Mutating an antibody against a plasmid activator protein

The surface this antibody covers is made mostly of beta strands, with hydrophobic side chains lying among serines and charged residues. It belongs to the plasmid replication, integration and excision activator from Mycobacteriales. The binder is an Fv, the variable domains of a heavy chain (HC) and a light chain (LC). Every structure and outcome here is computed, with nothing measured at the bench.

Target sequence: MVTGAMLAEAATVADGKLYVLGGVLTDFWQPPGGYLIETLLIVLIQAEEGDLHNPQFVEVSITTPDGKSGSSRLPVPEVATAGTRAGFFFHKIGFEAKVPGQYVIVVESVSLPIEVHAPQFG

Starting antibody: VH: QVQLVQSGAEVKKPGASVKLSCKASGFTSSFSYFSWVRQAPGQGLEWMGEIDTFRIWTNYAQKFQGRVTITADTSTSTAYMELSSLRSEDTAVYYCAREDQNIIDPDVSHPNYGLDSWGQGTLVTVSS VL: DIQMTQSPSSLSASVGDKVTITCHASQGIKNYVAWYQQKPGKAPKPLIYAASKLASGVPSRFSGGGSGADYTLTISSLQPEDFATYYCQQDYSQPSTFGQGTKVEIK

Co-folded model of the target and the binder:
């Protein structure tokens, strides 16, 4: 089951450990040439001993400030469920942010409210 | 658009290994998964496994666990599949295929697109 | 593993006929179903994803339907280029699995 999630700029794995750079992200800006926002989603999961239906996917959804909703799901790598203890994985994700305001990214039971701002003066 | 070009046909003896390549062009790899699917002569399609664009995350069908290794080189946009301990029943056409599934479109609530791009296939023949 | 059983295994039809192919999953798969067309010597071509949505460039005579464990591919008016083998695929549970195929032949 998903026990935590966060957005970050980068992550890597070394010696079986998760290394996170540029987290936790809560604010994003619409890009100058469109609406696609890219970020890294980090997911923490707990594999339960004896669970015959260990999750192979986690569902990710987004709700927009103007009430639209979309979803997708991410495959859970085998290594993230291989032990009897907490695991992790991460995927780069994208979403279309056509209006500024509060978006809510939901990873199963975990909600990540974020703010999308109009483009910065550059 | 996206094109997947696979390496050429292989003839192998039982017990050998084979490593196939799949080079992608015309795409960004940030949100893609590469899957390997095989088809024995006169038979249907069989999913073998997948790898994401970060080269860290793989999933394999249990049937191939321990014999298959899927890797990728993001600098060359190339995915690889190696199958070891070959047997005659491994004679098949091996396809690489791609799916975009990490873009969440809040204007459309729907699942992922499936395997939307396929390579031309690579015949591997295992004979004594 | 989720077994996908297609019906029929083959069929003969004439140009202009309506063709329906069914796919039964061994459990509910929540519309994680895709359909592919394959011609001899060629890679599969995507037709339908998410049970009912047309892949890019696919003619509107193709449609998908169903829910739960039972799904259909329909060709409303068969054309000469539609004689091929069709496969369903579930991607609800790993390993992803395909139906055994349905060969559509000219009568």
């Amino acid at each position: 089951m998903v026990t935590g999630a966060m957005l970050a700029e980068a992550a890597t794995v070394a010696d079986g450990k998760l290394y996170v750079l540029g987290g936790v992200l809560t604010d994003f800006w619409q890009p100058p040439g469109g609406y696609l926002i890219e970020t890294l989603l980090i997911v923490l999961i707990q594999a339960e001993e004896g669970d015959l239906h260990n999750p192979q996917f986690v569902e990710v959804s987004i709700t927009t400030p103007d009430g639209k909703s979309g979803s997708s799901r991410l495959p859970v790598p085998e290594v993230a469920t291989a032990g009897t203890r907490a695991g992790f994985f991460f995927h780069k994700i994208g979403f279309e942010a056509k209006v500024p305001g509060q978006y809510v990214i939901v990873v199963e039971s975990v909600s990540l409210p974020i703010e999308v701002h109009a483009p910065q003066f550059g | 658009q996206v094109q997947l070009v696979q390496s050429g046909a292989e003839v192998k003896k039982p017990g050998a290994s084979v490593k196939l390549s799949c080079k992608a062009s015309g795409f960004t790899s940030s949100f893609s998964y590469f899957s390997w699917v095989r088809q024995a002569p006169g038979q249907g399609l069989e999913w073998m496994g997948e790898i994401d664009t970060f080269r860290i995350w793989t999933n394999y069908a249990q049937k191939f666990q321990g014999r298959v290794t899927i890797t990728a080189d993001t600098s060359t946009s190339t995915a690889y599949m190696e199958l070891s301990s070959l047997r005659s029943e491994d004679t098949a056409v091996y396809y690489c295929a791609r799916e975009d599934q990490n873009i969440i479109d809040p204007d459309v609530s729907h699942p992922n697109y499936g395997l939307d791009s396929w390579g031309q296939g690579t015949l591997v023949t295992v004979s004594s | 593993d989720i077994q996908m059983t297609q019906s029929p295994s083959s069929l003969s039809a004439s140009v202009g006929d309506k063709v329906t192919i069914t796919c039964h999953a061994s459990q509910g798969i929540k519309n994680y179903v895709a359909w592919y067309q394959q011609k001899p010597g060629k890679a599969p071509k995507p037709l339908i994803y998410a049970a009912s949505k047309l892949a890019s460039g696919v003619p509107s005579r193709f449609s998908g339907g169903g829910s739960g464990a039972d799904y259909t591919l329909t060709i409303s008016s068969l054309q000469p280029e539609d004689f091929a083998t069709y496969y369903c695929q579930q991607d609800y549970s790993q390993p992803s699995t395909f139906g055994q195929g349905t060969k559509v032949e000219i009568k």

Numbering is sequential along each chain and follows no antibody scheme. Antibody residues carry HC or LC, and unprefixed residues are the target's.

At the start, the third HC loop lies along the strands, making backbone hydrogen bonds to G94. The first and second HC loops set aromatic rings around P75 and the stretch from F89 to G94, while the LC meets Q56, F57 and R73. Each design is made from, and compared with, the incumbent, meaning the best design so far.

1. The short version for HC I104A + HC D107N + LC S93L: much worse predicted binding. In the incumbent, HC I104 rests against V60, I62, G70 and S71, HC D107 forms salt bridges with K68 and K98, and LC S93 hydrogen bonds to Q56. The mutant cannot be placed reliably on the target. It gives up hydrophobic bulk, a charge and a hydroxyl together, so the blame cannot be divided.

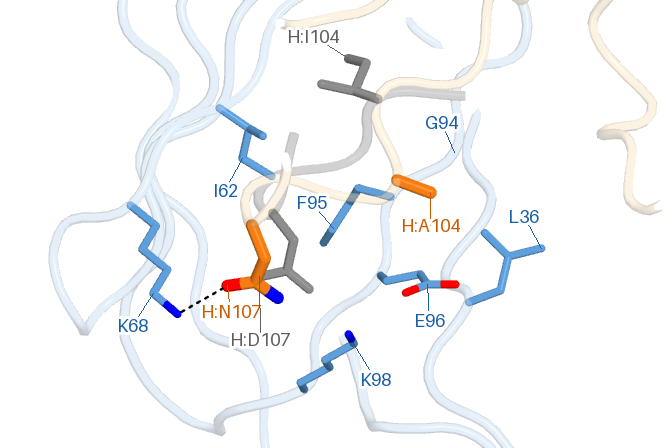
HC I104A + HC D107N near I62, K68, G94 and K98, with old side chains gray, new ones orange and target residues blue. The close-ups each come from a single predicted structure, whose polar contacts are dashed; the text follows the consensus of the predictions, so the two can differ.

2. With HC N102Y, the modelled complex seems far more loosely bound. The asparagine fits against L74 and I93 and hydrogen bonds to the K92 backbone, while its own backbone pairs with G94. The tyrosine version has no trustworthy binding position, plausibly because the large ring cannot fit where the main chains come so close.

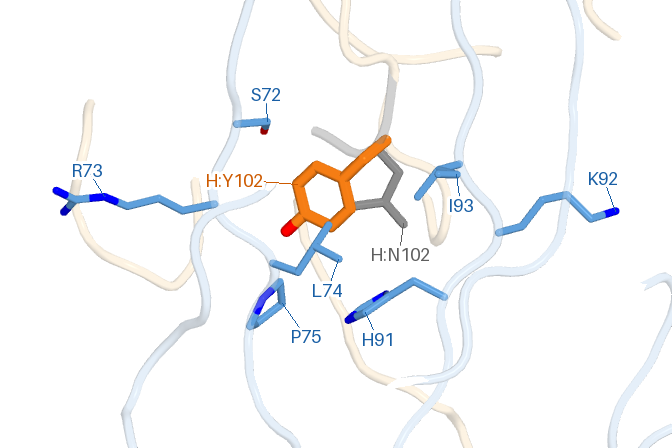
HC N102Y among L74, H91, K92 and I93.

3. Predicted effect on affinity, HC S109P: beneficial. The serine only grazes S71, and the proline lightly brushes S69, G70 and S71. Elsewhere, HC P106 gains contact with K68 and HC Y33 stops packing against H91. With so little direct contact, proline may help by stiffening the loop in a suitable shape. This design becomes the incumbent.

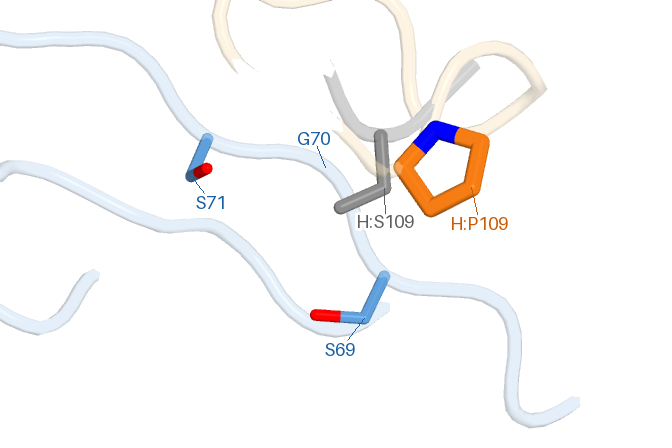
HC S109P beside S69, G70 and S71.

4. The short version for HC P111M: worse binding is expected. The proline skims S71 and S72, whereas the methionine makes a backbone hydrogen bond to S72. That added bond does not explain the decline, though a long, flexible side chain may be costly to accommodate here.

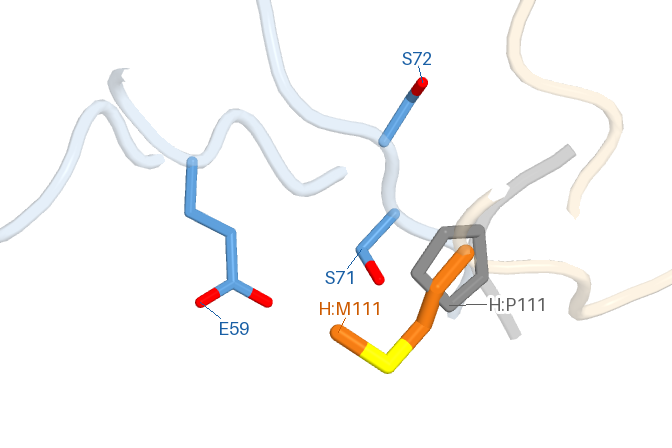
HC P111M near E59, S71 and S72.

5. With HC F31V + HC I104V + HC D107I, the predicted complex seems much more loosely bound. The incumbent has HC F31 against E38 and K92, HC I104 against the patch around V60 and I62, and HC D107 paired with K68 and K98. The mutant finds no dependable placement. Shrinking two hydrophobic side chains probably loosens the packing, and isoleucine cannot form a salt bridge, but these effects are not separated.

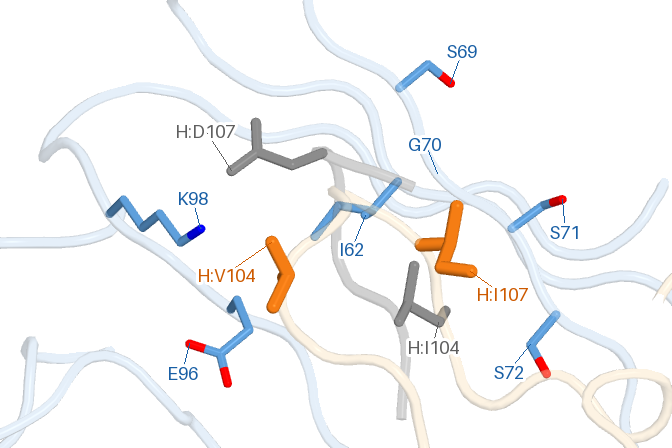
HC I104V + HC D107I laid onto the incumbent's pose, near I62, S71, E96 and K98.

6. Computed effect on affinity, HC Y33K: detrimental. The tyrosine lies against P75, a common pairing of aromatic ring and proline, while the lysine keeps no lasting contact with the target. HC Q101 also loses its backbone hydrogen bond to S72, although HC P106 picks up S69. The missing ring is a likely cause.

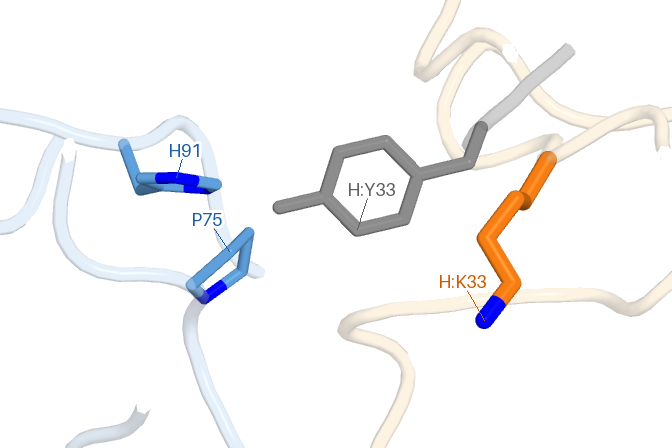
HC Y33K beside P75 and H91.

7. The short version for HC S30D + HC Y33T + HC W57E: binding is predicted to be far worse. Beforehand, HC S30 hydrogen bonds to E38, HC Y33 covers P75, and HC W57 lies on P77 and H91 while bonding to the F90 backbone. Afterwards, the arrangement is too uncertain to read. Losing both aromatic side chains could be responsible, as could putting a negative charge near E38.

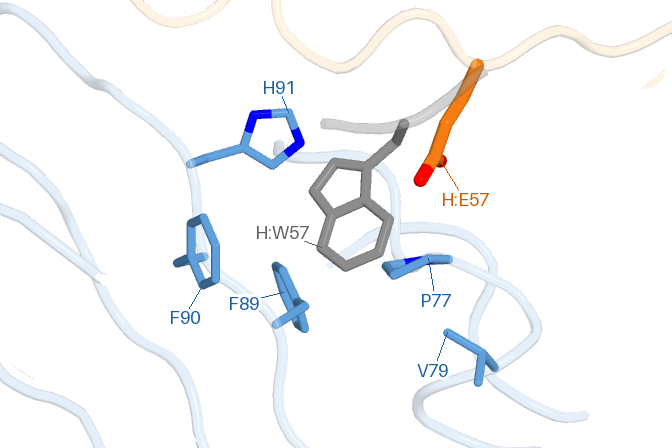
HC W57E near P77, V79, F89, F90 and H91.

8. With HC W57Y + HC P111T + LC Q94Y, the modelled complex seems far more tightly bound. HC Y57 still covers P77 and H91, though without tryptophan's bond to F90. HC T111 replaces a glancing touch with hydrogen bonds to the S71 backbone, from main chain and side chain alike. LC Y94 keeps the backbone bond to Q56 and extends the packing from F57 to Q56 and P75. HC H110 also gains a bond to S71, while HC S30, HC Q101 and HC N102 lose bonds to E38, S72 and K92 respectively. Closer strand pairing and broader aromatic cover are both plausible contributors, but no mutation can take sole credit. All three enter the incumbent.

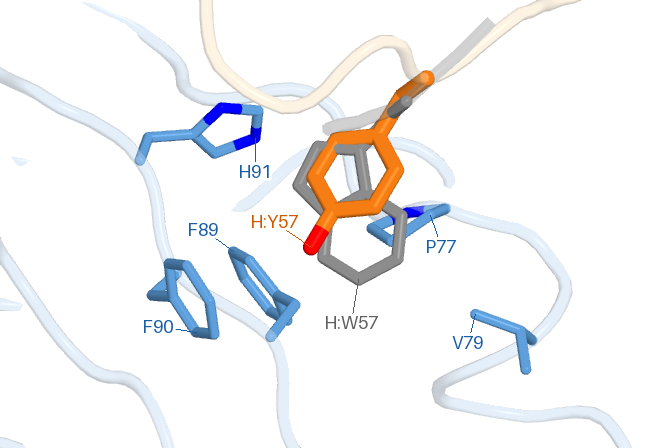
HC W57Y near P77, V79, F89, F90 and H91.

9. Expected effect on affinity, HC Q101F: detrimental. The glutamine hardly reaches P75, while the phenylalanine presses against E38 and I93. More contact need not help: the ring may screen the E38 carboxylate from water without offering it a polar partner.

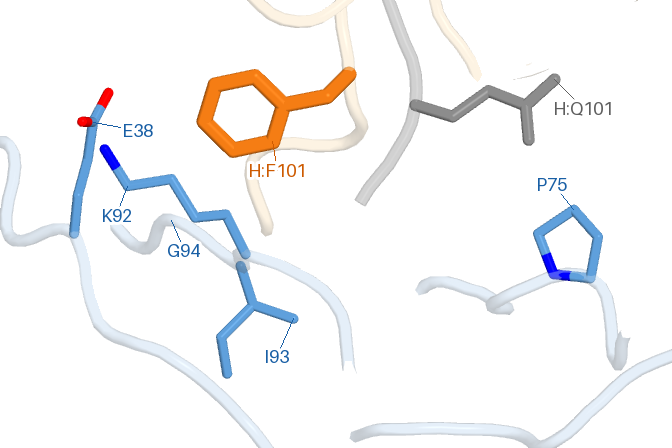
HC Q101F among E38, P75, K92 and I93.

10. The short version for LC D91H: better predicted binding. The aspartate makes a backbone hydrogen bond to R73, whereas the histidine only brushes F57 and R73. These contacts do not account for the gain. The mutation is carried forward in the new incumbent.

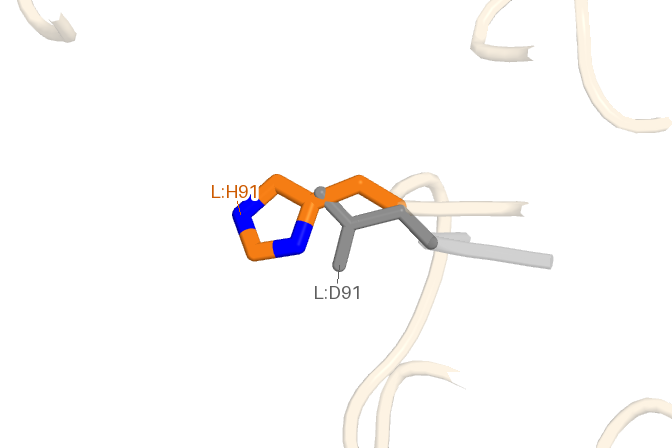
LC D91H, with no target residue close enough to be drawn.

11. With HC I104N + LC Y92S + LC Y94T, the computed complex seems much more loosely bound. In the incumbent, HC I104 meets V60 and I62, LC Y92 lies against R73, and LC Y94 spans Q56, F57 and P75. No reliable bound arrangement emerges for the mutant. Polar or smaller replacements probably weaken packing on both chains, though each one's share is unknown.

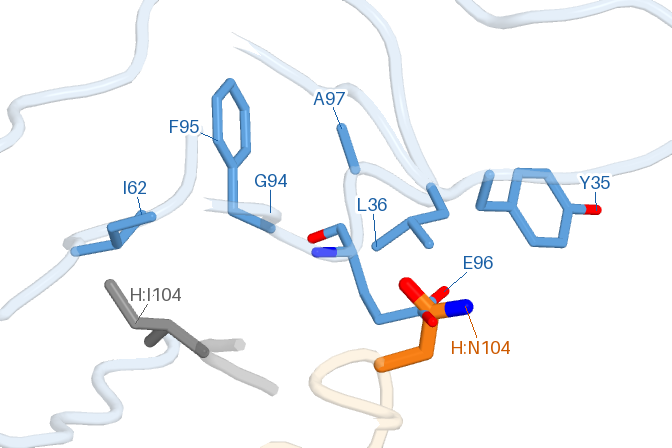
HC I104N laid onto the incumbent's pose, near L36, I62, G94, F95 and E96.

12. Predicted effect on affinity, HC I103L: strongly detrimental. The isoleucine has only faint contact with L36, S72 and G94, and the leucine settles against G94. HC D105 loses contact with E96, yet hydrogen bonds appear from HC Y33 to H91, HC N102 to K92 and LC Y32 to R73. The contacts hardly explain so large a drop. Perhaps isoleucine, which branches next to the backbone, helps hold this stretch in an extended shape.

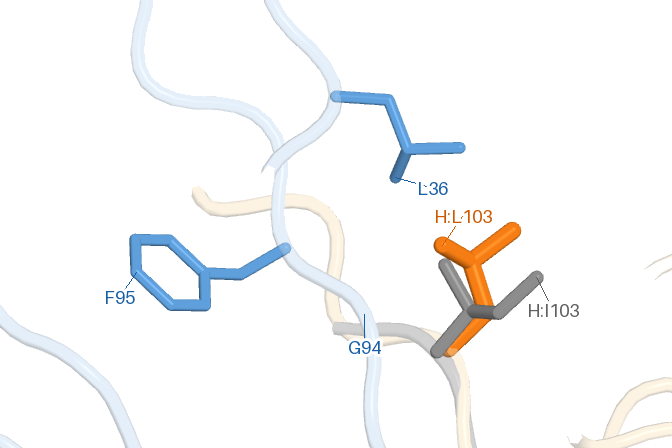
HC I103L beside L36, G94 and F95.

13. The short version for LC Y94F: about the same predicted binding. Phenylalanine keeps the backbone hydrogen bond to Q56 and the packing against Q56, F57 and P75. This suggests that the ring does the work and the hydroxyl is dispensable. The incumbent retains tyrosine.

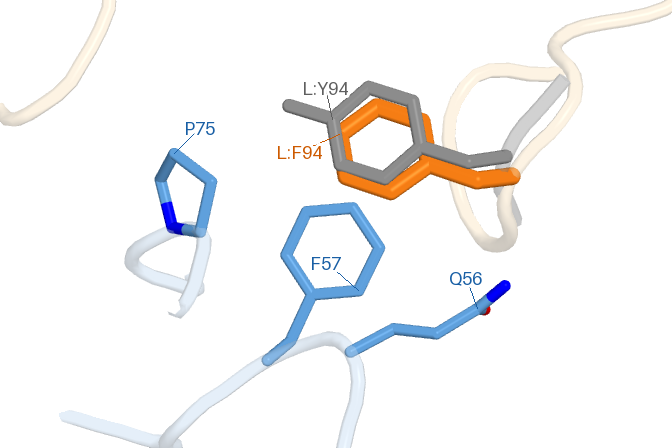
LC Y94F beside Q56, F57 and P75.

14. With HC N112D, the modelled complex seems more loosely bound. The asparagine has no persistent target contact, while the aspartate touches S72 and hydrogen bonds to it and to the R73 backbone. HC S30 also gains bonds to E38 and K92. However, HC F31 leaves G94, HC Y57 leaves H91, and HC T111 loses its backbone bond to S72. The new polar contacts may come at the expense of a better overall fit.

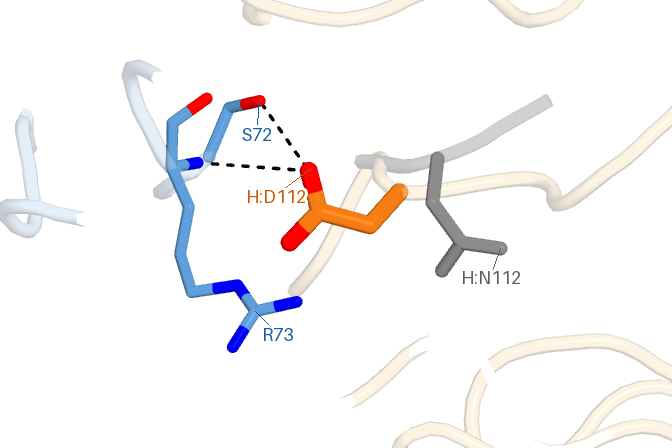
HC N112D beside S72 and R73.

15. Effect on affinity, HC S30A: little or none expected. Serine and alanine both rest against K92, so the hydroxyl appears to add little in this setting. The incumbent keeps serine.

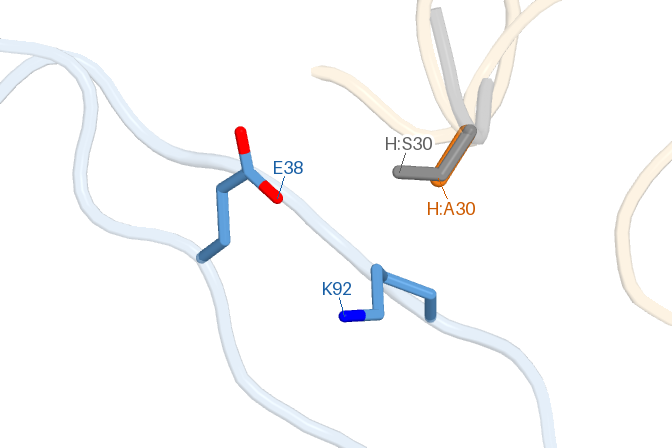
HC S30A near E38 and K92.

16. The short version for LC Y92N: far worse binding is predicted. The tyrosine lies against R73 and makes a backbone hydrogen bond to it, while the asparagine merely grazes Q56, F57 and R73. On the other chain, HC F31 loses G94 and HC T111 loses its bond to S72, although HC S30 and HC Y33 gain bonds to E38 and H91. An aromatic face suits arginine, and this one may help seat the whole antibody.

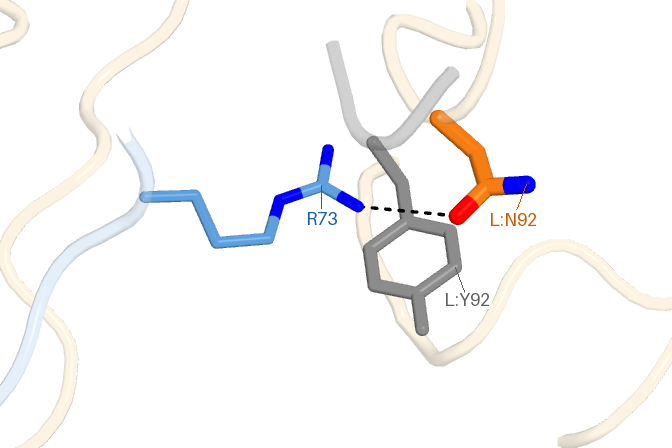
LC Y92N beside R73.

The best design overall is design 10, which carries HC W57Y + HC S109P + HC P111T + LC D91H + LC Q94Y. It is predicted to bind far better than the starting antibody, and its interface is modelled with confidence.

Final antibody: VH: QVQLVQSGAEVKKPGASVKLSCKASGFTSSFSYFSWVRQAPGQGLEWMGEIDTFRIYTNYAQKFQGRVTITADTSTSTAYMELSSLRSEDTAVYYCAREDQNIIDPDVPHTNYGLDSWGQGTLVTVSS VL: DIQMTQSPSSLSASVGDKVTITCHASQGIKNYVAWYQQKPGKAPKPLIYAASKLASGVPSRFSGGGSGADYTLTISSLQPEDFATYYCQQHYSYPSTFGQGTKVEIK

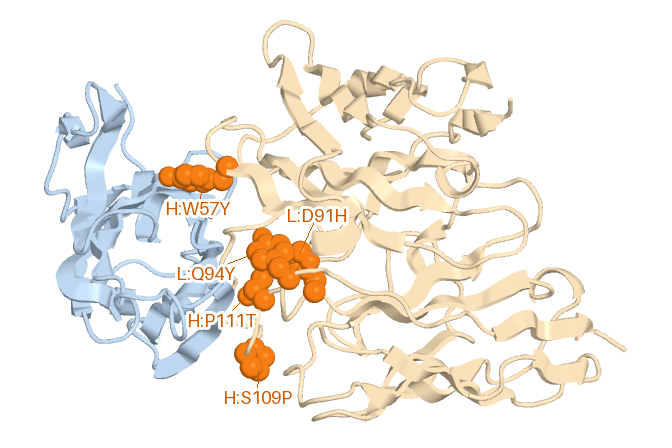
The whole final complex, with the target pale blue, the antibody pale orange and side chains that differ from the start as orange spheres.

The predictions favor a third HC loop that pairs with the target's strands, through HC N102 and HC I104 at G94 and E96, and through HC P109 and HC T111 at S71. Single mutations support a compact asparagine at HC 102, isoleucine over leucine at HC 103, and proline at HC 109. Hydrophobic bulk at HC 104, facing V60 and I62, and a negative charge at HC 107, facing K68 and K98, also look valuable, although these positions change only in combinations.

Around that loop, the predictions favor aromatic rings, most clearly HC Y33 on P75 and LC Y92 on R73. The best design also sets HC F31 against K92, HC Y57 against P77 and H91, and LC Y94 against F57, where phenylalanine serves about as well. Histidine is preferred to aspartate at LC 91 for reasons that remain unclear, and HC 30 accepts serine or alanine.

The changes to avoid are stripping those rings, placing bulky aromatics at HC 101 or HC 102, and introducing methionine at HC 111 or aspartate at HC 112. Several of these add contacts and still lower predicted affinity, so each new contact has to be weighed against the fit of the whole interface.